# A nanobody for the aromatic face of a cold shock protein

A tryptophan lies exposed on a strand of the target, bacterial probable cold shock protein A, alongside a patch of phenylalanines bordered by lysines. Every structure and every verdict on binding here is computed, not measured.

Target sequence: MQQGIVKWFNAEKGFGFISPDDGSADIFVHYTEIVGSGFRTLEEDQRVEFEVGRSAKGLQAQRVTLLGA

Starting nanobody: QVQLVESGGGLVQPGGSLRLSCAASGSITDDYIYGWYRQAPGKQRELVAHIYSETKTKYADSVKGRFTISRDNAKNTVYLQMNSLKPEDTAVYYCNEQDVSGGWFSYDGSGDNTSWGQGTQVTVSS

A model of the two together, with the target as the first chain:
Amino acid sequence: MQQGIVKWFNAEKGFGFISPDDGSADIFVHYTEIVGSGFRTLEEDQRVEFEVGRSAKGLQAQRVTLLGA
Amino acid sequence: QVQLVESGGGLVQPGGSLRLSCAASGSITDDYIYGWYRQAPGKQRELVAHIYSETKTKYADSVKGRFTISRDNAKNTVYLQMNSLKPEDTAVYYCNEQDVSGGWFSYDGSGDNTSWGQGTQVTVSS
């Protein structure tokens, strides 16, 4: 699990990017990987915990969890 | 798949400007991420810019402040305005479209969820 800050997220289209704390390249996040029930969304500057998934189609942040205040 | 056609390349002197166009046969939507890539002789293809929406863009460090990516949804066209051109900008420039509705994204454009144009040559030489 890595930590990062939500750089931006478009709630209408359901995707955005996370800036990892380690300074690595921004990582794509799709709403289907946000942990929770109901409407899955993120807001700019929220802290998150996540894993990096890899496939032939590229990268995604996986199991994205909002960290407490 | 959407057909992508690049235009606007050519020969230009250092310090000059060019605007590249990428005409898409389908509608431009936020479900797709559009980008410009370039490949110089003997080098790997590299990202130049992505446009995620009208207000969200990303640039390679080597082109920041000189290049601007934009889109005109009414014309189904993505543009790359290239200013202050340098000899190291010489390359074939490719337009790329990625379908991100499946949840994956590739900075290098290598995924099977992508479409590429045929390229347009940009040559910066005195």
């Amino acid at each position: 699990m890595q930590q990062g800050i939500v750089k931006w997220f478009n709630a209408e289209k359901g995707f955005g990017f996370i800036s990892p704390d380690d300074g690595s390249a921004d990582i794509f996040v799709h709403y289907t990987e946000i942990v929770g029930s109901g409407f899955r969304t993120l807001e700019e500057d929220q802290r998150v915990e996540f894993e990096v998934g890899r496939s032939a189609k590229g990268l995604q942040a996986q199991r994205v969890t909002l960290l407490g205040a | 798949q959407v057909q992508l056609v690049e235009s606007g390349g050519g020969l230009v002197q250092p310090g000059g400007s060019l605007r590249l166009s990428c005409a898409a046969s389908g509608s431009i939507t936020d479900d797709y991420i559009y980008g410009w890539y370039r490949q110089a002789p003997g080098k790997q293809r590299e990202l130049v810019a992505h446009i995620y929406s009208e207000t969200k863009t990303k640039y390679a460090d080597s082109v920041k402040g000189r290049f601007t990516i934009s889109r005109d949804n009414a014309k189904n066209t993505v543009y790359l305005q290239m200013n202050s051109l340098k000899p190291e900008d010489t390359a074939v420039y490719y337009c790329n479209e990625q379908d991100v509705s499946g949840g994956w994204f590739s900075y290098d454009g290598s995924g099977d969820n992508t479409s590429w144009g045929q390229g347009t040559q940009v040559t910066v030489s005195s």

Residues are numbered sequentially along each chain, without an antibody numbering scheme. All mutations are in the nanobody. Each trial is built on and compared with the working design, the best one so far.

## CDR3 and the phenylalanine patch

Q: Trial 1 makes K56E in CDR2 and G103R/F105L in CDR3. What happens?

A: The set is predicted to be very harmful, and the complex can no longer be modelled reliably. Beforehand, Lys56 lies against the target's Trp8, and the Gly103 backbone hydrogen-bonds to its Gln60. Phe105 meets target Phe17 and Phe28 while pairing backbones with target Leu59. Any of the three mutations could be responsible.

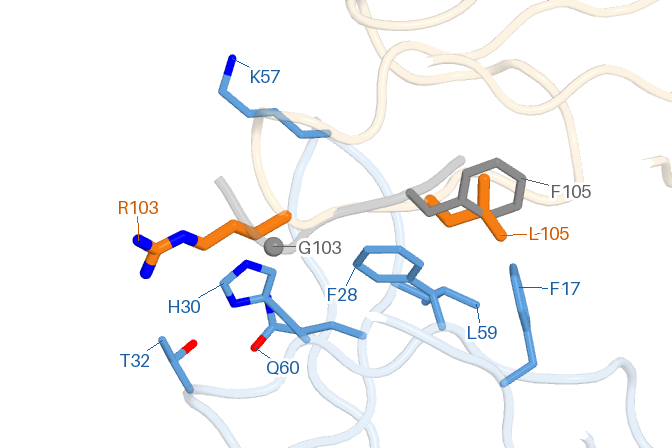
F105L and G103R near target Phe17, Phe28, Leu59 and Gln60, with old side chains gray, new ones orange and target residues blue. Here and below, any dashes link polar atoms that lie close in one sampled model; a bond that most other predictions lack is treated as absent in the text.

Q: In trial 2, how does G103M fare alone?

A: It is expected to reduce affinity greatly, leaving no dependable pose. Glycine needs little room and allows backbone angles that other residues resist. Either property may be what lets CDR3 reach the target's Gln60.

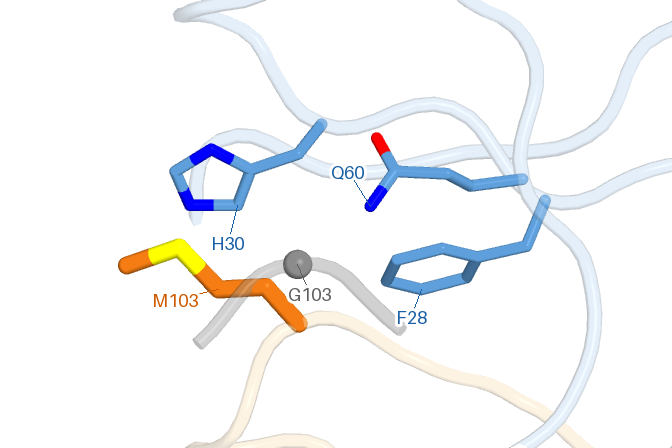
G103M beside target Phe28, His30 and Gln60.

Q: What follows from F105E/Y107R/D112S, all in CDR3, in trial 3?

A: A large loss of affinity is predicted, with no reliable placement of the nanobody. Phe105 touched the target's phenylalanines, Tyr107 hydrogen-bonded to the backbone of its Asp26, and Asp112 formed a salt bridge with its Lys57. A carboxylate is probably a poor partner for a nonpolar patch, but this trial cannot separate the mutations.

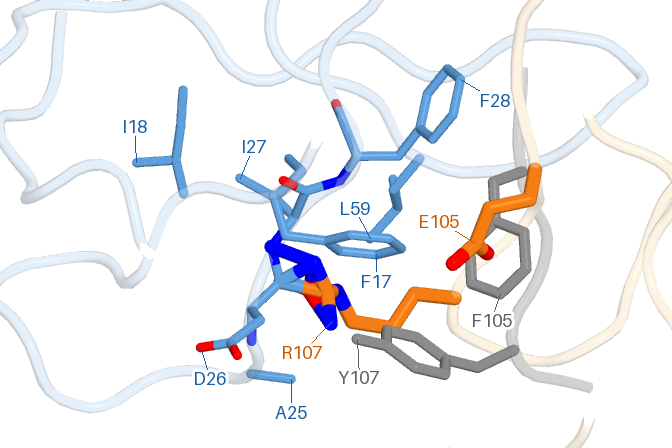
F105E and Y107R near target Phe17, Asp26, Phe28 and Leu59.

## CDR1 and CDR2 around the target's Trp8 and Lys13

Q: Trial 4 lengthens an acidic CDR1 side chain with D31E. What is the effect?

A: The mutation is predicted to be helpful and enters the working design. Asp31 only grazed the target's Lys13, and Glu31 has no lasting contact, so the benefit seems indirect. Neighbouring Asp30 gains a salt bridge with Lys13, which may outweigh two drawbacks: nanobody Arg71 approaches that same positive charge, and Asp112 no longer nestles against target Lys57.

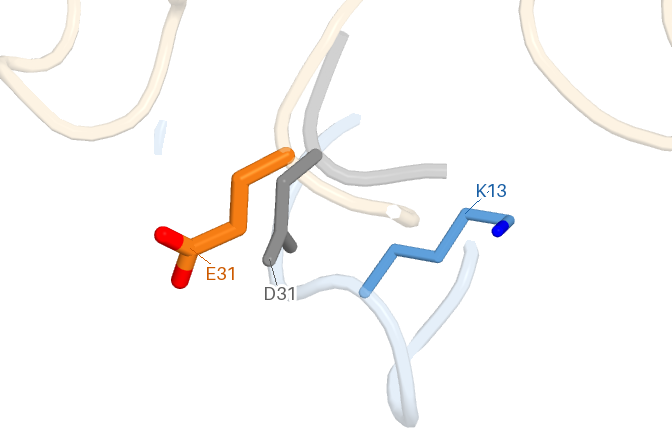
D31E near target Lys13.

Q: How does trial 5 turn out, with S53L in CDR2 and G103S in CDR3?

A: The pair is expected to reduce affinity sharply, and no trustworthy pose emerges. Ser53 rested against the target's Lys13, where leucine may be too bulky. Even a small serine might also disturb the Gly103 backbone bond to target Gln60, though neither mutation is isolated here.

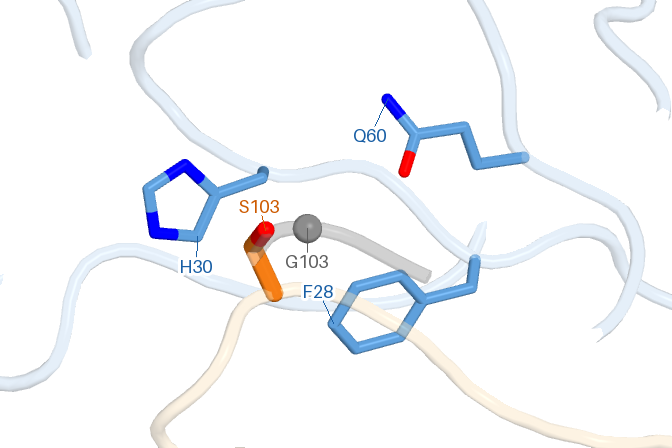
G103S beside target Phe28, His30 and Gln60.

Q: Trial 6 combines Y52W in CDR2 with G103D/S106A in CDR3. What results?

A: This combination is predicted to be very harmful, and the binding mode becomes uncertain. Tyr52 sat among the target's Trp8, Phe15 and Phe17, while Ser106 only brushed its Lys57 and Gly58. Losing Gly103 is a plausible cause, since every replacement so far has accompanied an unreliable pose.

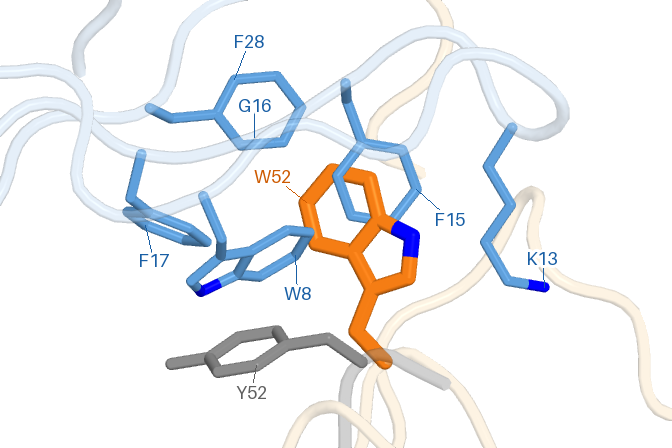
Y52W, with the variant laid onto the earlier design's pose, near target Trp8, Lys13, Phe15 and Phe17.

Q: What does Y52W do by itself in trial 7?

A: It is expected to reduce affinity, though less severely. Trp52 keeps contact with the target's Trp8 and Phe15 but gives up Phe17. Nanobody Lys58 gains a salt bridge to target Asp26, and Arg71 moves away from target Lys13, while Asp112 and Asn113 lose their contacts with target Lys57. The larger ring may fit awkwardly among these neighbours.

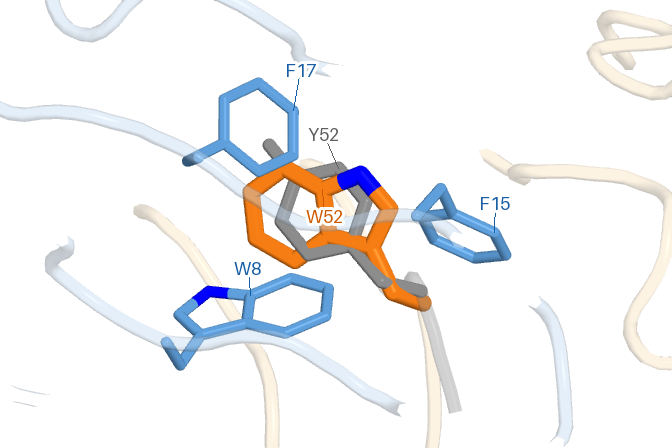
Y52W with target Trp8, Phe15 and Phe17.

Q: Trial 8 makes Y52W/S53G/K58S, all in CDR2. How do they fare together?

A: They are expected to enhance affinity greatly, and all three join the working design. Trp52 spreads across the target's Trp8, Asn10, Lys13 and Phe15, while Gly53 gives up serine's contact with Lys13. Lys58 had been close to the like-charged target Lys7, and Ser58 instead hydrogen-bonds to target Asp26.

Nanobody Ile33 and His50 now reach target Phe17, and the Thr57 backbone bonds to Lys7. Both Asp30's salt bridge and Arg71's repulsion with Lys13 disappear. Since Y52W alone is predicted to be harmful, the smaller neighbours may let the ring and loop settle, but their separate contributions are unknown.

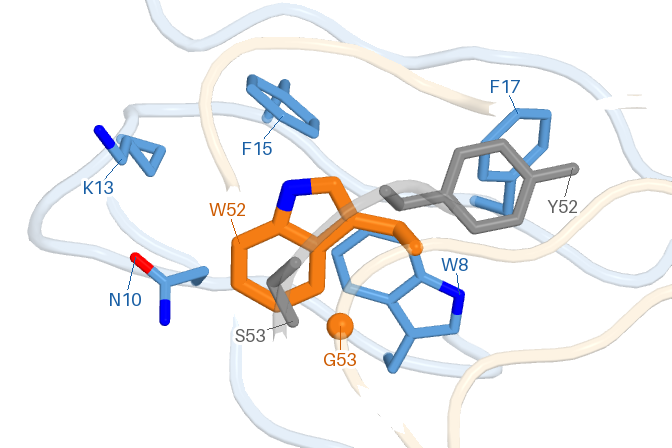
Y52W and S53G near target Trp8, Asn10, Lys13, Phe15 and Phe17.

## CDR3 and the target's Gly53 to Gln60 stretch

Q: Trial 9 replaces three CDR3 aromatics through W104S/F105V/Y107S. What is the outcome?

A: The change is predicted to be very harmful. Trp104 lay along much of the target's Gly53 to Gln60 stretch, whereas Ser104 only skims Lys57 and Gln60. Val105 keeps target Phe28 but loses Phe17, and its backbone bonds to Gln60 in place of Leu59. Ser107 retains hydrogen bonds to the target's Asp26 and Phe28 backbones and pairs with Leu59. Such bonds, and new contacts from nanobody Ser58 and Ser106, apparently cannot replace the lost ring surface.

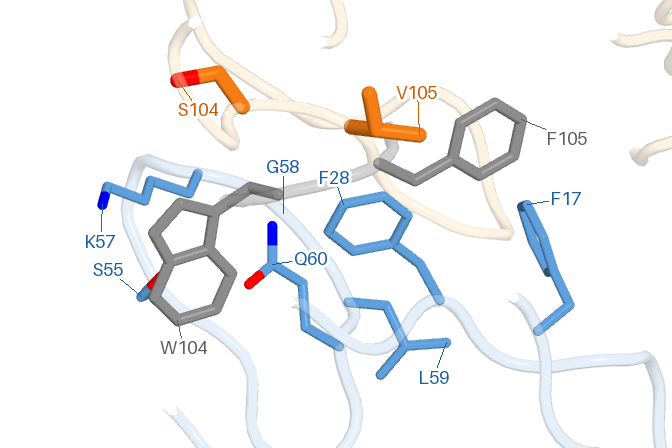
W104S and F105V near target Phe17, Phe28 and Lys57 to Gln60.

Q: What comes of S101G/W104S, both in CDR3, in trial 10?

A: Predicted affinity falls steeply. Gly101 turns a faint contact with the target's His30 into a backbone hydrogen bond, and Ser106 and Asp112 gain polar contacts with its Lys57. However, Ser104 makes only glancing contacts, and the backbone bonds from Gly103 to target Gln60 and from Phe105 to target Leu59 vanish. The tryptophan may help hold the loop in register.

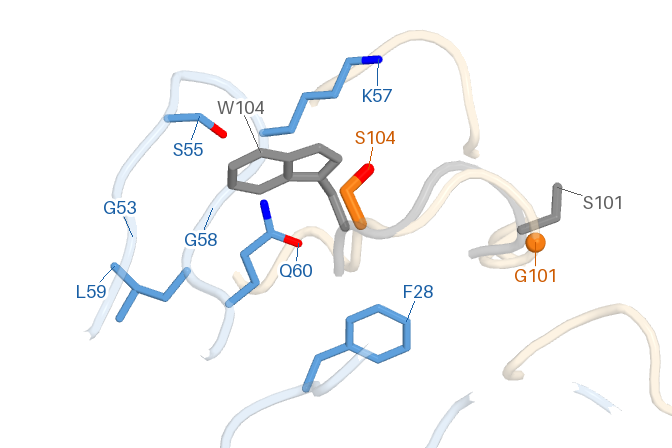
W104S and S101G near target Phe28, Ser55, Lys57, Leu59 and Gln60.

Q: Trial 11 introduces two branched side chains, S58T in CDR2 and G111V in CDR3. What happens?

A: The pair is predicted to be very harmful, with no credible pose. Ser58 hydrogen-bonded to the target's Asp26, and Gly111 lightly touched its Ala56. Threonine's extra methyl might misalign the hydroxyl, or valine might restrict CDR3, but the trial cannot distinguish these.

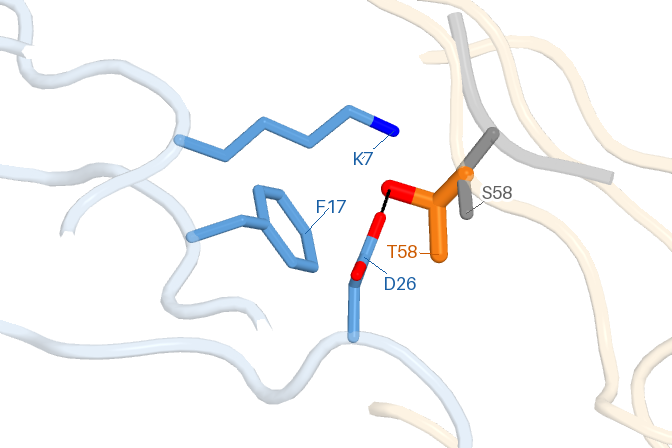
S58T near target Lys7, Phe17 and Asp26.

Q: How does trial 12 fare, with G102S/T114N in CDR3?

A: These mutations are expected to enhance affinity, and the working design takes both. Neither original residue had a stable target contact. Ser102 now just reaches the target's Lys57, and Asn114 stays clear of the target. The contacts do little to explain the gain.

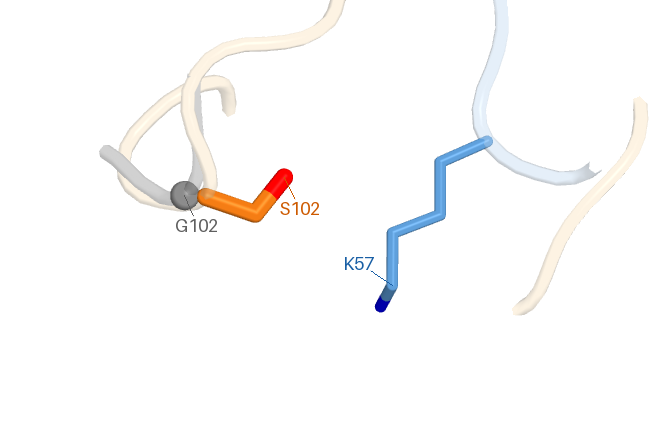
G102S near target Lys57.

Q: What is the effect of W104S alone in trial 13?

A: It is expected to reduce affinity greatly. Ser104 touches the target's Lys57 and Gly58 but loses Gly53, Arg54, Ser55, Leu59 and Gln60. The neighbouring Gly103 also loses its bond to Gln60. This isolates the tryptophan's importance, which probably comes from laying a broad, flat ring along the target's backbone and side chains.

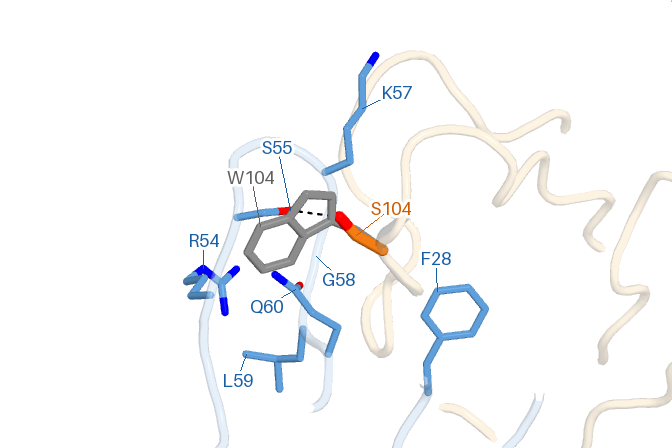
W104S beside target Arg54, Ser55 and Lys57 to Gln60.

## The aromatic patch and its rim

Q: Trial 14 makes T57D in CDR2 and V100L/S102D in CDR3. What results?

A: The trio is predicted to be very harmful, although the mutated positions keep their partners. Asp57 still bonds through its backbone to the target's Lys7, Leu100 meets its Phe15 and Phe28, and Asp102 grazes its Lys57. Nanobody Ile33 loses target Phe15, perhaps crowded by the larger leucine, but that hardly explains so large a drop.

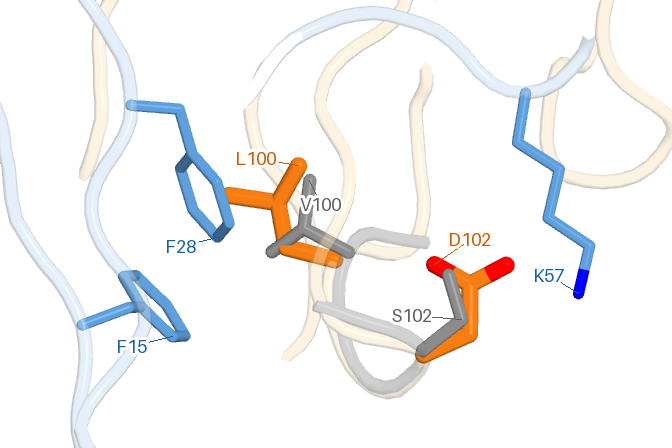
V100L and S102D near target Phe15, Phe28 and Lys57.

Q: What about D30E/T57R/Y107G, one in each CDR, in trial 15?

A: A large reduction in affinity is expected. Glu30 sits more firmly against the target's Lys13, and Arg57 keeps the backbone bond to its Lys7. Gly107 loses tyrosine's hydrogen bonds to the target's Asp26 and Phe28 backbones and its contact with Leu59, while Ile33 again leaves target Phe15. Removing Tyr107 is the likeliest cause, though it is not tested alone.

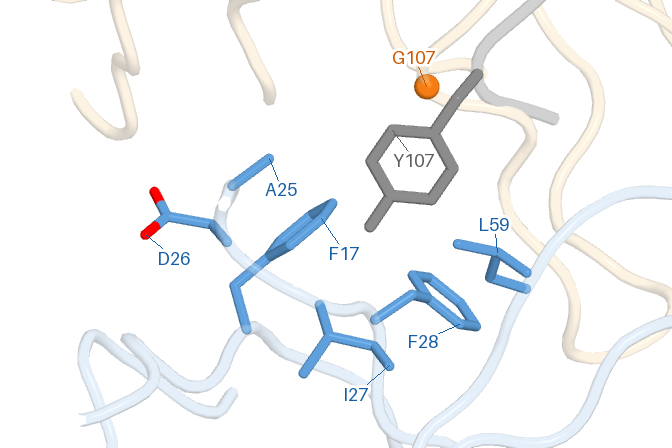
Y107G near target Asp26, Phe28 and Leu59.

Q: In trial 16, how does D30H in CDR1 fare?

A: It is predicted to be harmful. The new histidine brushes the target's Lys13 and Phe15 just as aspartate did, so the contacts offer no explanation. Losing a negative charge near the lysine may matter even without a salt bridge.

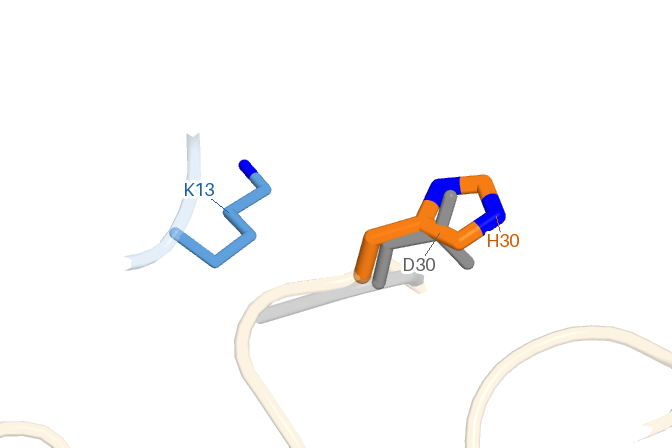
D30H near target Lys13.

Q: Trial 17 makes F105L alone in CDR3. What is the outcome?

A: The mutation is expected to reduce affinity greatly. Leu105 still meets the target's Phe17 and Phe28 and pairs backbones with its Leu59, so the partners are unchanged. An aromatic ring presumably fills this site better than an aliphatic chain, which also fits the poor results of the variants containing valine or glutamate here.

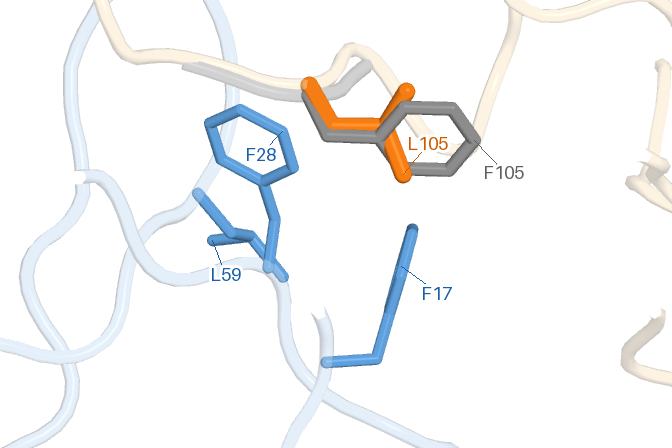
F105L with target Phe17, Phe28 and Leu59.

## What this target wants

The best design comes from trial 12 and carries D31E/Y52W/S53G/K58S/G102S/T114N. Its interface is modelled with confidence, and it is predicted to bind far better than the starting nanobody.

Best design: QVQLVESGGGLVQPGGSLRLSCAASGSITDEYIYGWYRQAPGKQRELVAHIWGETKTSYADSVKGRFTISRDNAKNTVYLQMNSLKPEDTAVYYCNEQDVSSGWFSYDGSGDNNSWGQGTQVTVSS

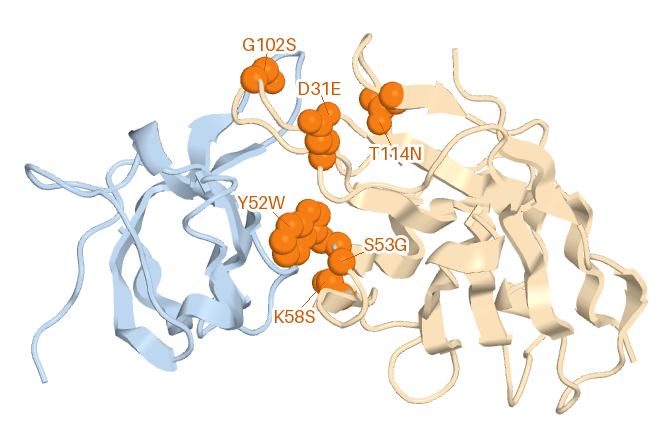
The whole final complex, with the target pale blue, the nanobody pale orange and side chains that differ from the start as orange spheres.

The predictions favor a CDR3 with tryptophan at 104 along the target's Gly53 to Gln60 stretch, phenylalanine at 105 against its Phe17 and Phe28, and glycine at 103 bonding to its Gln60. Single mutations support each of these. With less direct evidence, they favor Tyr107 near the target's Asp26 and Leu59, and compact, nonpolar Ile33 and Val100 over its phenylalanines.

In CDR2, they favor Trp52 against the target's Trp8 and Phe15 when it comes with small Gly53 and a Ser58 that can hydrogen-bond to target Asp26. In CDR1, they favor acidic residues at 30 and 31, near target Lys13.

The changes to avoid, by these predictions, are adding a side chain at 103, shrinking the CDR3 aromatics, removing the charge at 30, and enlarging position 52 on its own.